The target is a Tol-Pal system-associated acyl-CoA thioesterase from Acetobacteraceae. Its binding site consists of a β-strand, a neighbouring helix and the loops around them.

Target sequence: MATHKIRFRVYYEDTDAGGIVYHARYLGFAERARSEAMRDADASVTELLNDFGLAFVVRQASIRYRSPLRLDDEMEIETALEAMTPTRLKLQQTVRNFSKGNETAVVIDVELACLSAETMKPAKIPPRWCDAVRKLEAGEV

Starting minibinder, 65 residues: GEISIKAAENDAKLNFEFTEEGVKIVMENLPGFSLEVIFDADDPNAPKTLEEKKKVVEELVKALQ

Backbone model:
Amino acid sequence: MATHKIRFRVYYEDTDAGGIVYHARYLGFAERARSEAMRDADASVTELLNDFGLAFVVRQASIRYRSPLRLDDEMEIETALEAMTPTRLKLQQTVRNFSKGNETAVVIDVELACLSAETMKPAKIPPRWCDAVRKLEAGEV
Amino acid sequence: GEISIKAAENDAKLNFEFTEEGVKIVMENLPGFSLEVIFDADDPNAPKTLEEKKKVVEELVKALQ
Repeated sequence: MATHKIRFRVYYEDTDAGGIVYHARYLGFAERARSEAMRDADASVTELLNDFGLAFVVRQASIRYRSPLRLDDEMEIETALEAMTPTRLKLQQTVRNFSKGNETAVVIDVELACLSAETMKPAKIPPRWCDAVRKLEAGEV
Repeated sequence: GEISIKAAENDAKLNFEFTEEGVKIVMENLPGFSLEVIFDADDPNAPKTLEEKKKVVEELVKALQ
């Protein structure tokens, strides 16, 4: 499986009075997108927490805003793996306006650390989650 | 040219860089965390004032925590 794609529609709760998506709201959509990517690869974040006591936490983020989405637009978020270490993931998440020619609206580069939920210290990403994330890496046809 | 501006907020500092391609904001001094925000020059929804930019950064930090 190459990159992961998922679609969300913009609703009133996501927008200001003018119907434009709040800048910070894209991070919520991006979090949902990567959580669903992991779920689709049979390695949910809930299972990581409940069975292993581990969670992914954002350590670095770079967000580029090119154009806004508006009320009732549909976005498509593509999640791709850029790099992985034993304790960290770097993902690129591209938000495209599916309602307007799938033009790139926001690009999010995020680095996640795997942490023990109990101690908040770095921990190794378990093999099953490494395998799931690597499915996002392949530019496989 | 680029211009760096520091703004301390909850022990965080903001560095602003202005280029012809847009505005880049880098936030430092949070324990184990960094944030970079780039507004393209032709984004009509980019915040205009310093205060608006700071508010966007504050909301982004809140959303990441």

At the start, the binder's fourth strand pairs with the target strand from Arg59 to Tyr65, and its helix lies against target His23, Ala24 and Leu27. All structures here are computational predictions, and outcomes are scored at the modelled interface rather than measured. Each step modifies the current lead, initially the starting design. Changed residues are always the binder's, and those they touch are the target's.

Step 1 is Thr19Ala/Glu36Lys/Leu60Lys. Thr19 has no steady target contact, Glu36 pairs with the target strand and hydrogen-bonds to Ser62, and Leu60 rests against Ala24, Leu27 and Ile63. The variant scores far below the current lead. The model cannot place it reliably, perhaps because Lys60 brings charge to a hydrophobic patch and Lys36 faces an arginine-bearing strand.

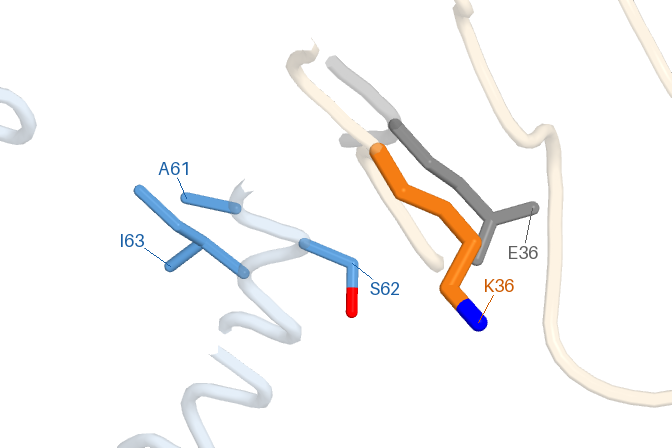
Glu36Lys beside target Ala61, Ser62 and Ile63, with the old side chain gray, the new one orange and target residues blue. The close-ups each come from a single predicted structure, whose polar contacts are dashed; only those that persist from model to model count as bonds in the text.

Step 2, Gly32Ala/Ile38Met/Asp43Asn/Leu60Asp, alters the same leucine, along with residues that graze Arg59, touch Arg64 and touch Arg66, respectively. It is predicted to impair binding. Asp60 hydrogen-bonds to His23 and Tyr65 but leaves Ala24 and Ile63, while Asn43 bonds to the Tyr65 backbone. The added bonds may not repay the cost of partly burying a carboxylate.

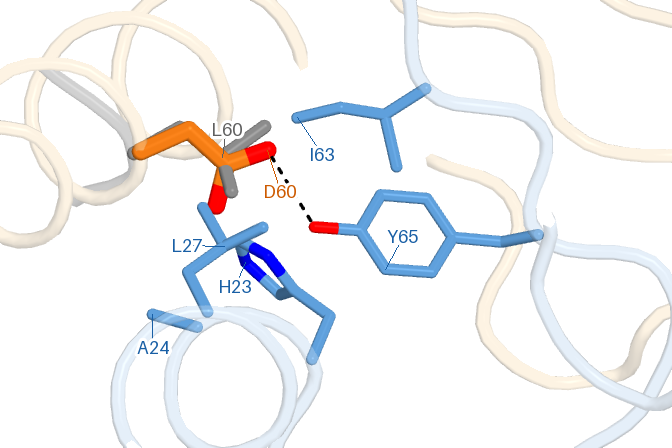
Leu60Asp among target His23, Ala24, Leu27, Ile63 and Tyr65.

Step 3 makes Ser34Ala/Val37Tyr/Asp40Glu/Asp43Asn. Ser34 pairs with Arg59 and Ala61, Val37 touches Tyr65, Asp40 forms salt bridges with Arg64 and Arg66, and Asp43 touches Arg66. The modelled interface deteriorates sharply, leaving no dependable pose. Tyrosine may crowd target Tyr65, and the longer glutamate may misplace the bridging charge.

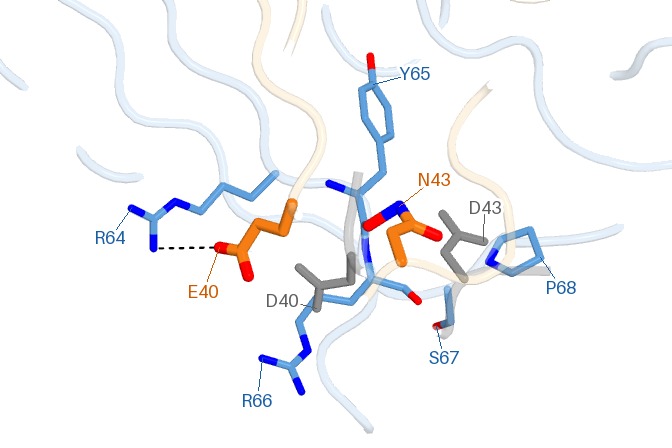
Asp40Glu/Asp43Asn beside target Arg64 to Pro68.

In step 4, Phe33Asp/Pro47Thr/Leu64Ile, the original phenylalanine covers Val58 and Arg59, the proline grazes His23, and the leucine meets Leu27 and Val58. By the model, the variant is much less likely to bind. Its placement is uncertain, but loss of hydrophobic cover over target Val58 is a plausible cause.

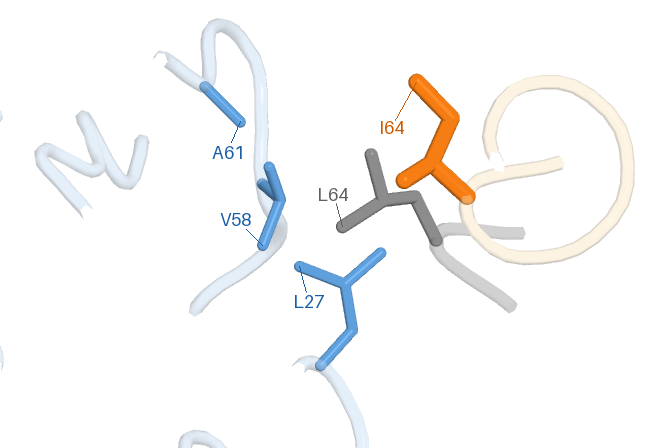
Leu64Ile near target Leu27, Val58 and Ala61.

Step 5 is Phe33Leu/Leu35Phe/Asp40Asn/Asp43Glu. It replaces the ring over Val58 and Arg59, a leucine on Ala61 and both aspartates beside Arg66. This is predicted to destabilize the complex greatly. Leu33 keeps only Val58, and neutral Asn40 forms no salt bridges. These losses seem to outweigh Glu43's reach to Ser67 and Pro68 and a new bridge from binder Glu21 to Arg66.

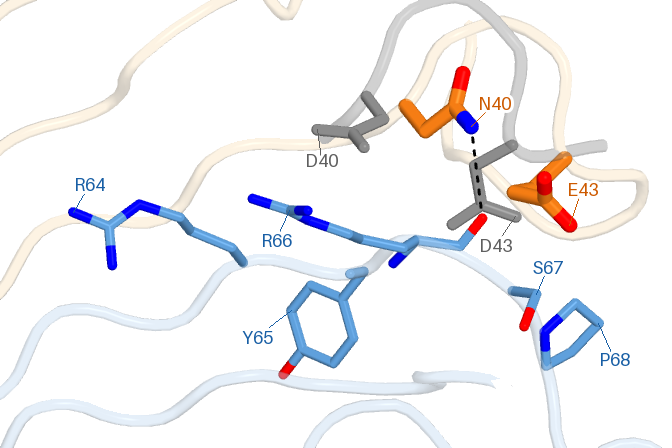
Asp40Asn/Asp43Glu alongside target Arg64 to Pro68.

Step 6, Ser34Ala/Val37Lys/Asp40Val/Val56Ala, changes the strand-paired serine, the bridging aspartate and the valines touching Tyr65 and His23. It scores far below the current lead and has no reliable pose. Removing an acid and adding a lysine near target Arg64 and Arg66 probably spoils the charge match.

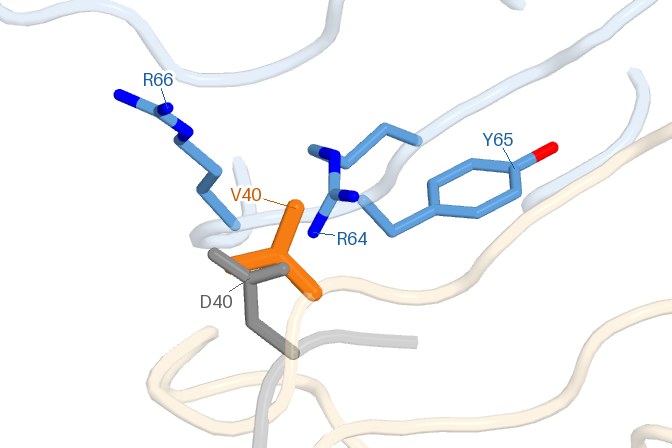
Asp40Val laid onto the earlier pose, with target Arg64, Tyr65 and Arg66.

Step 7 introduces Gly32Tyr/Glu36Ile/Val37Tyr/Asp40Trp, where the old residues respectively graze Arg59, bond to Ser62, touch Tyr65 and bridge Arg64 and Arg66. The set is predicted to impair binding severely. No trustworthy arrangement emerges, possibly because the pairing strand loses both acids while gaining bulky rings.

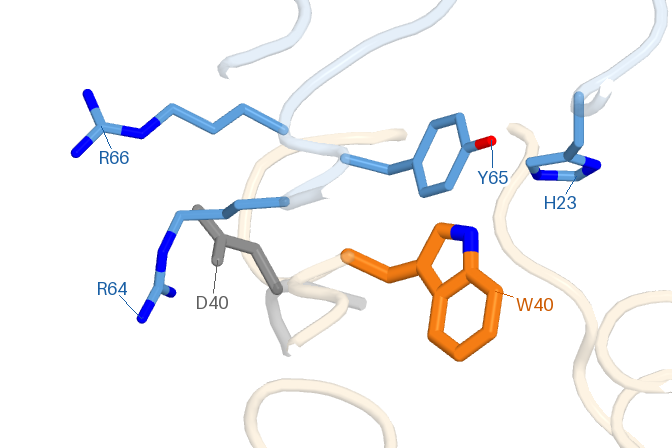
Asp40Trp laid onto the earlier pose, with target His23 and Arg64 to Arg66.

Step 8 is Glu36Asp/Asp43Leu/Pro44Met/Glu59Lys. Beforehand, these residues contact Ser62, Arg66, Pro68 and, faintly, Ala24. The modelled interface deteriorates. Leu43 shifts to Tyr65 and Ser67, while Met44 and Lys59 keep the old partners. Asp36 retains its backbone pairing but loses the Ser62 hydrogen bond, perhaps because it is too short.

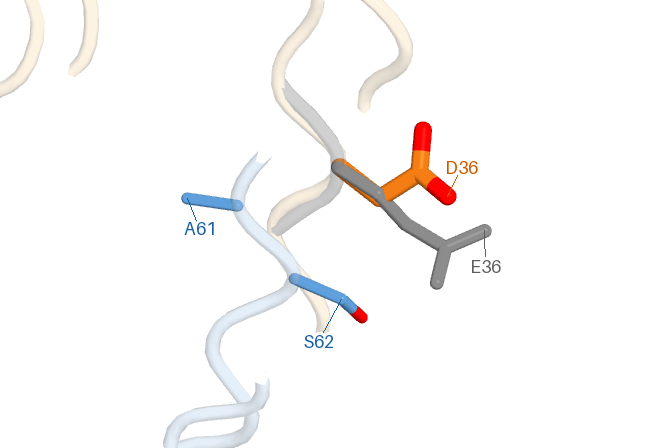
Glu36Asp next to target Ala61 and Ser62.

Step 9, Leu35Met/Leu60Ile/Ala63Arg/Leu64Phe, reworks residues facing the hydrophobic patch of target Ala24, Leu27, Val58, Ala61 and Ile63. The result scores far below the current lead. Ile60 trades Ile63 for Tyr65, Arg63 lies against Ala24 and Leu27, and binder Glu36 loses its Ser62 bond. Most packing survives, so the contacts do not explain the size of the drop.

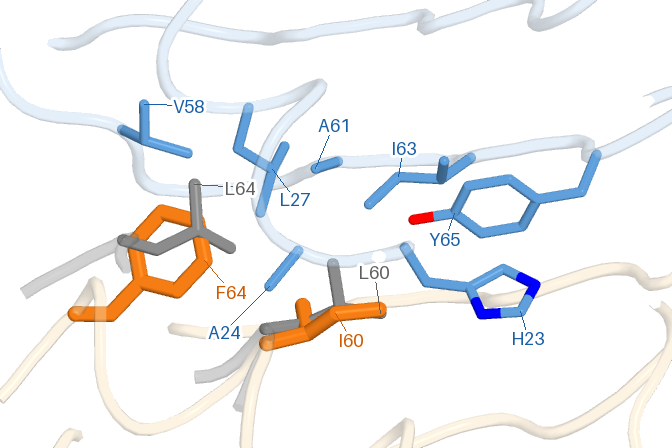
Leu60Ile/Leu64Phe facing target residues including Ala24, Leu27, Val58, Ile63 and Tyr65.

Step 10 makes Pro31Leu/Ser34Lys/Asp43Phe. Pro31 has no steady contact, Ser34 pairs through its backbone alone, and Asp43 touches only Arg66. The variant is predicted to improve binding and becomes the current lead. Leu31 makes a backbone hydrogen bond to Arg59, Lys34 adds contact with Gln60, and Phe43 spreads across Tyr65, Arg66, Ser67 and Pro68. A broad ring plausibly suits this stretch, though any of the changes may contribute.

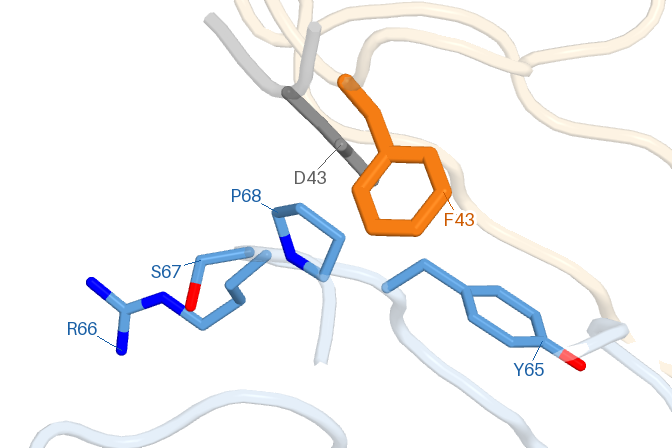
Asp43Phe beside target Tyr65, Arg66, Ser67 and Pro68.

Step 11, Leu35Ile/Glu36Pro/Phe39Leu/Ala63Leu, replaces residues touching Ala61, Ser62, Tyr65 and Leu27, respectively. The model rates it much less likely to bind and finds no convincing pose. Proline lacks an amide hydrogen, so it probably disrupts this position's backbone pairing with target Ala61 and Ile63.

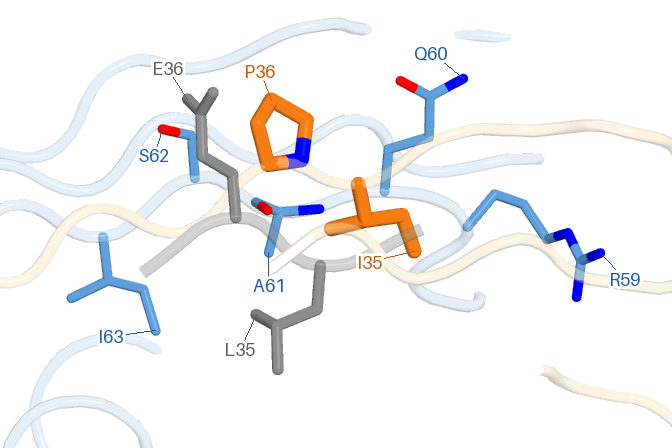
Leu35Ile/Glu36Pro laid onto the earlier pose, with target Arg59 to Ile63.

In step 12, Phe33Ile/Leu35Ile/Ile38Val/Val56Lys, the old strand residues cover Val58, Arg59, Ala61 and Arg64, while Val56 brushes His23. The modelled interface deteriorates greatly. Ile33 and Ile35 hardly reach their partners and Val38 loses Arg64, although Lys56 gains a hydrogen bond with His23. β-branched residues generally suit strands, but these appear to lack the needed reach.

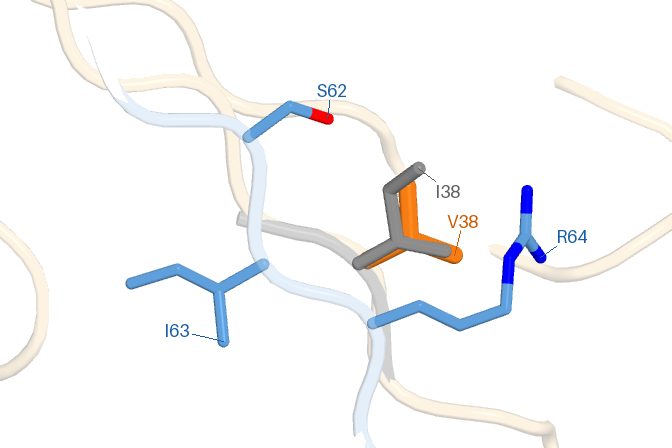
Ile38Val opposite target Ser62, Ile63 and Arg64.

Step 13 is Gly32Glu/Phe33Gln/Asp40Tyr, at the glycine near Arg59, the ring over Val58 and the aspartate bridging Arg64 and Arg66. It is predicted to destabilize the complex substantially. Glu32 and Gln33 only skim the target, while Tyr40 lies along Arg64 to Arg66 and hydrogen-bonds to Arg66. That probably cannot replace the lost salt bridges and hydrophobic cover.

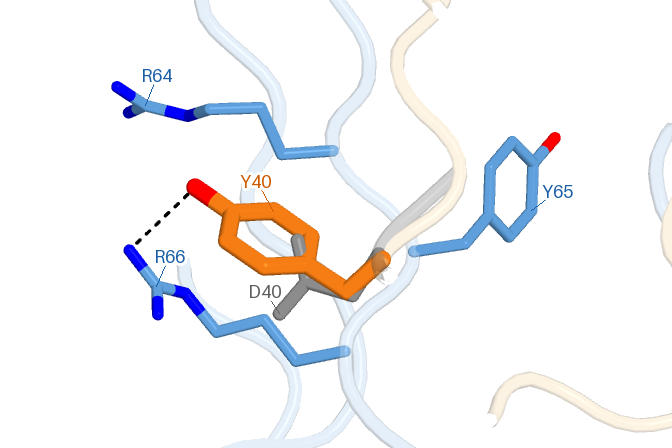
Asp40Tyr with target Arg64, Tyr65 and Arg66.

Step 14 introduces Thr19Ser/Val37Ile/Asn45Gln/Leu60Thr. Thr19 has no steady partner, Val37 touches Tyr65, Asn45 scarcely reaches Asp16 and Ile20, and Leu60 meets Ala24, Leu27 and Ile63. The variant scores above the current lead and replaces it. Gln45 hydrogen-bonds to Asp16 and the backbone of Val21 and His23, and rests on Tyr22. Ile37 keeps Tyr65, Thr60 keeps only Leu27, and binder Glu59 gains a bond to His23. Glutamine's extra length is a likely contributor, though it is not tested alone.

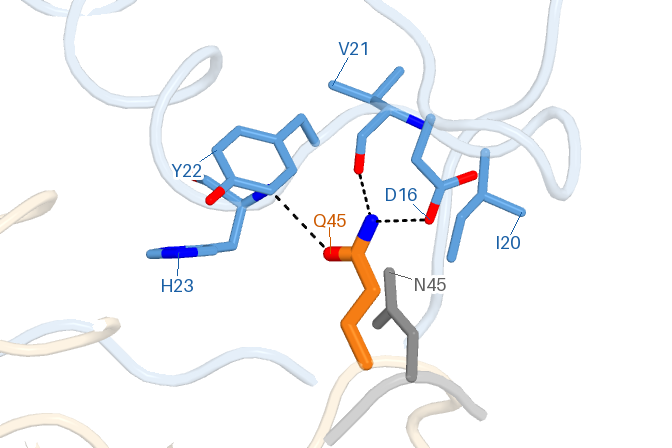
Asn45Gln near target Asp16 and Ile20 to His23.

Step 15, Ala7Val/Asn10Val/Phe16Ile/Asn29Asp, alters residues in the binder's first three strands, none in steady contact with the target. It is predicted to stabilize the complex and is carried forward as the current lead. The new residues also lack steady partners, so contacts do not explain the gain. Strand-favoring valine and isoleucine might support the binder's fold.

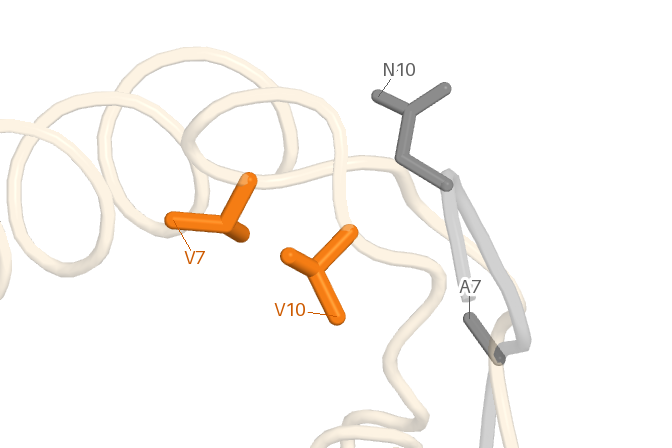
Ala7Val/Asn10Val, with the old binder laid onto the new pose and no target residue close enough to draw.

Step 16 is Glu36Lys/Ile38Thr/Asp40Gly/Ala63Glu. The outgoing residues respectively bond to Ser62, touch Arg64, bridge Arg64 and Arg66, and touch Leu27. By the model, this variant is less likely to bind. Backbone pairing persists and Glu63 adds Ala24, but the Ser62 bond and the salt bridges disappear, suggesting that side-chain chemistry matters even with the strands paired.

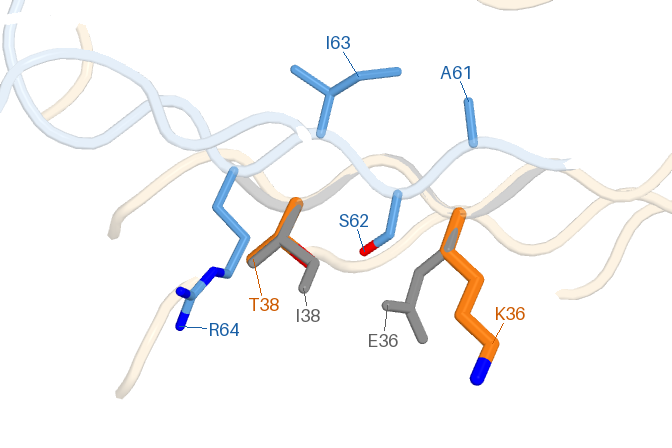
Glu36Lys/Ile38Thr across from target Ala61 to Arg64.

Step 17, Phe33Lys/Lys34Ser/Glu36Lys/Asp40Phe, changes strand residues that contact Val58, Arg59, Gln60, Ser62, Arg64 and Arg66. It scores far below the current lead. Lys33 makes only glancing contact, Ser34 loses Gln60, and Phe40 touches the arginines without salt bridges. Lys36 sits close to Arg64, so repulsion probably adds to these losses.

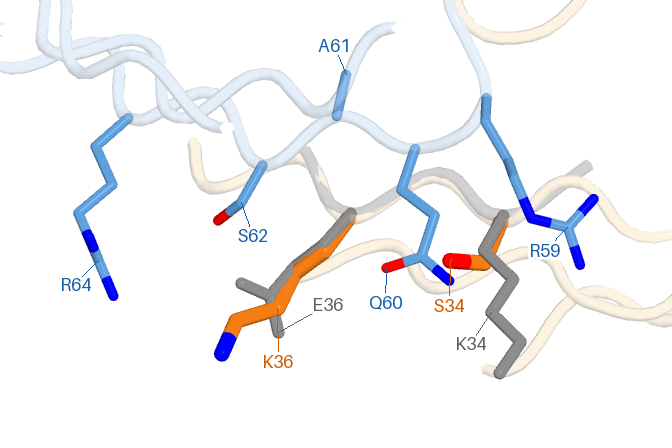
Lys34Ser/Glu36Lys with target Arg59 to Ser62 and Arg64.

Step 18 makes Asp40Leu/Pro44Leu/Ala63Gln. Asp40 bridges Arg64 and Arg66, Pro44 rests on Ile20 and Pro68, and Ala63 touches Leu27. The changes are predicted to impair binding. Leu40 still touches Arg66 but carries no charge, and Leu44 only brushes Ile20 and Arg70. Gln63's added contacts with Ala24 and Gly28 apparently do not compensate.

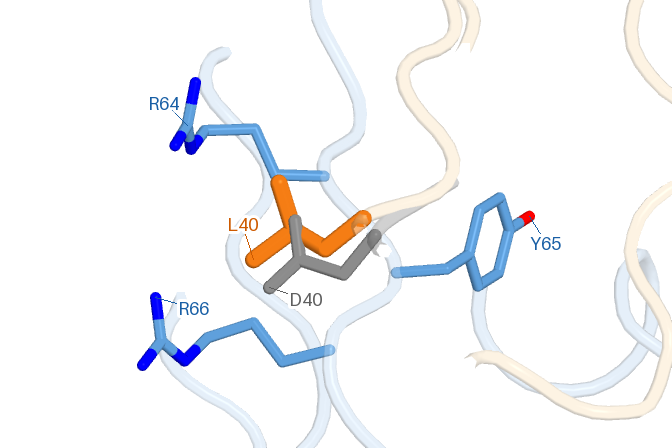
Asp40Leu beside target Arg64, Tyr65 and Arg66.

The best design is the lead from step 15, which combines the changes of steps 10, 14 and 15. It scores far above the start, and its interface is predicted with confidence.

Final sequence: GEISIKVAEVDAKLNIEFSEEGVKIVMEDLLGFKLEIIFDADFPQAPKTLEEKKKVVEETVKALQ

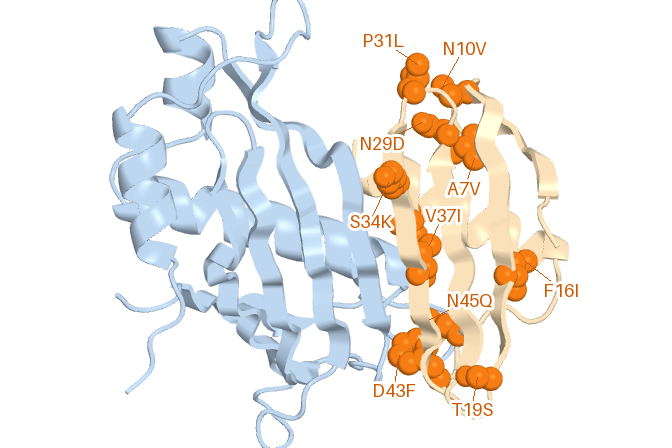
The final complex, with the target pale blue, the binder pale orange and side chains that differ from the start as orange spheres.

The predictions favor a binder strand whose backbone, at positions 34, 36, 38 and 40, pairs with target Arg59 to Tyr65. Along it they favor phenylalanine at 33 over target Val58, glutamate at 36 reaching Ser62, aliphatic side chains at 35, 37 and 38, and aspartate at 40 bridging Arg64 and Arg66. Every variant replacing binder Phe33, Glu36 or Asp40 scores lower, although changes always come in groups, so individual preferences remain inferences.

Beyond the strand, the favored binder has an aromatic ring at 43 against target Tyr65 to Pro68, proline at 44, and glutamine at 45 reaching target Asp16. Its helix meets target Leu27 with uncharged residues at 60, 63 and 64, and threonine is tolerated at 60. The predictions argue against charge at binder position 60, lysine at 36 or 37, tyrosine at 37, proline within the pairing strand, and giving up the salt bridges for extra packing.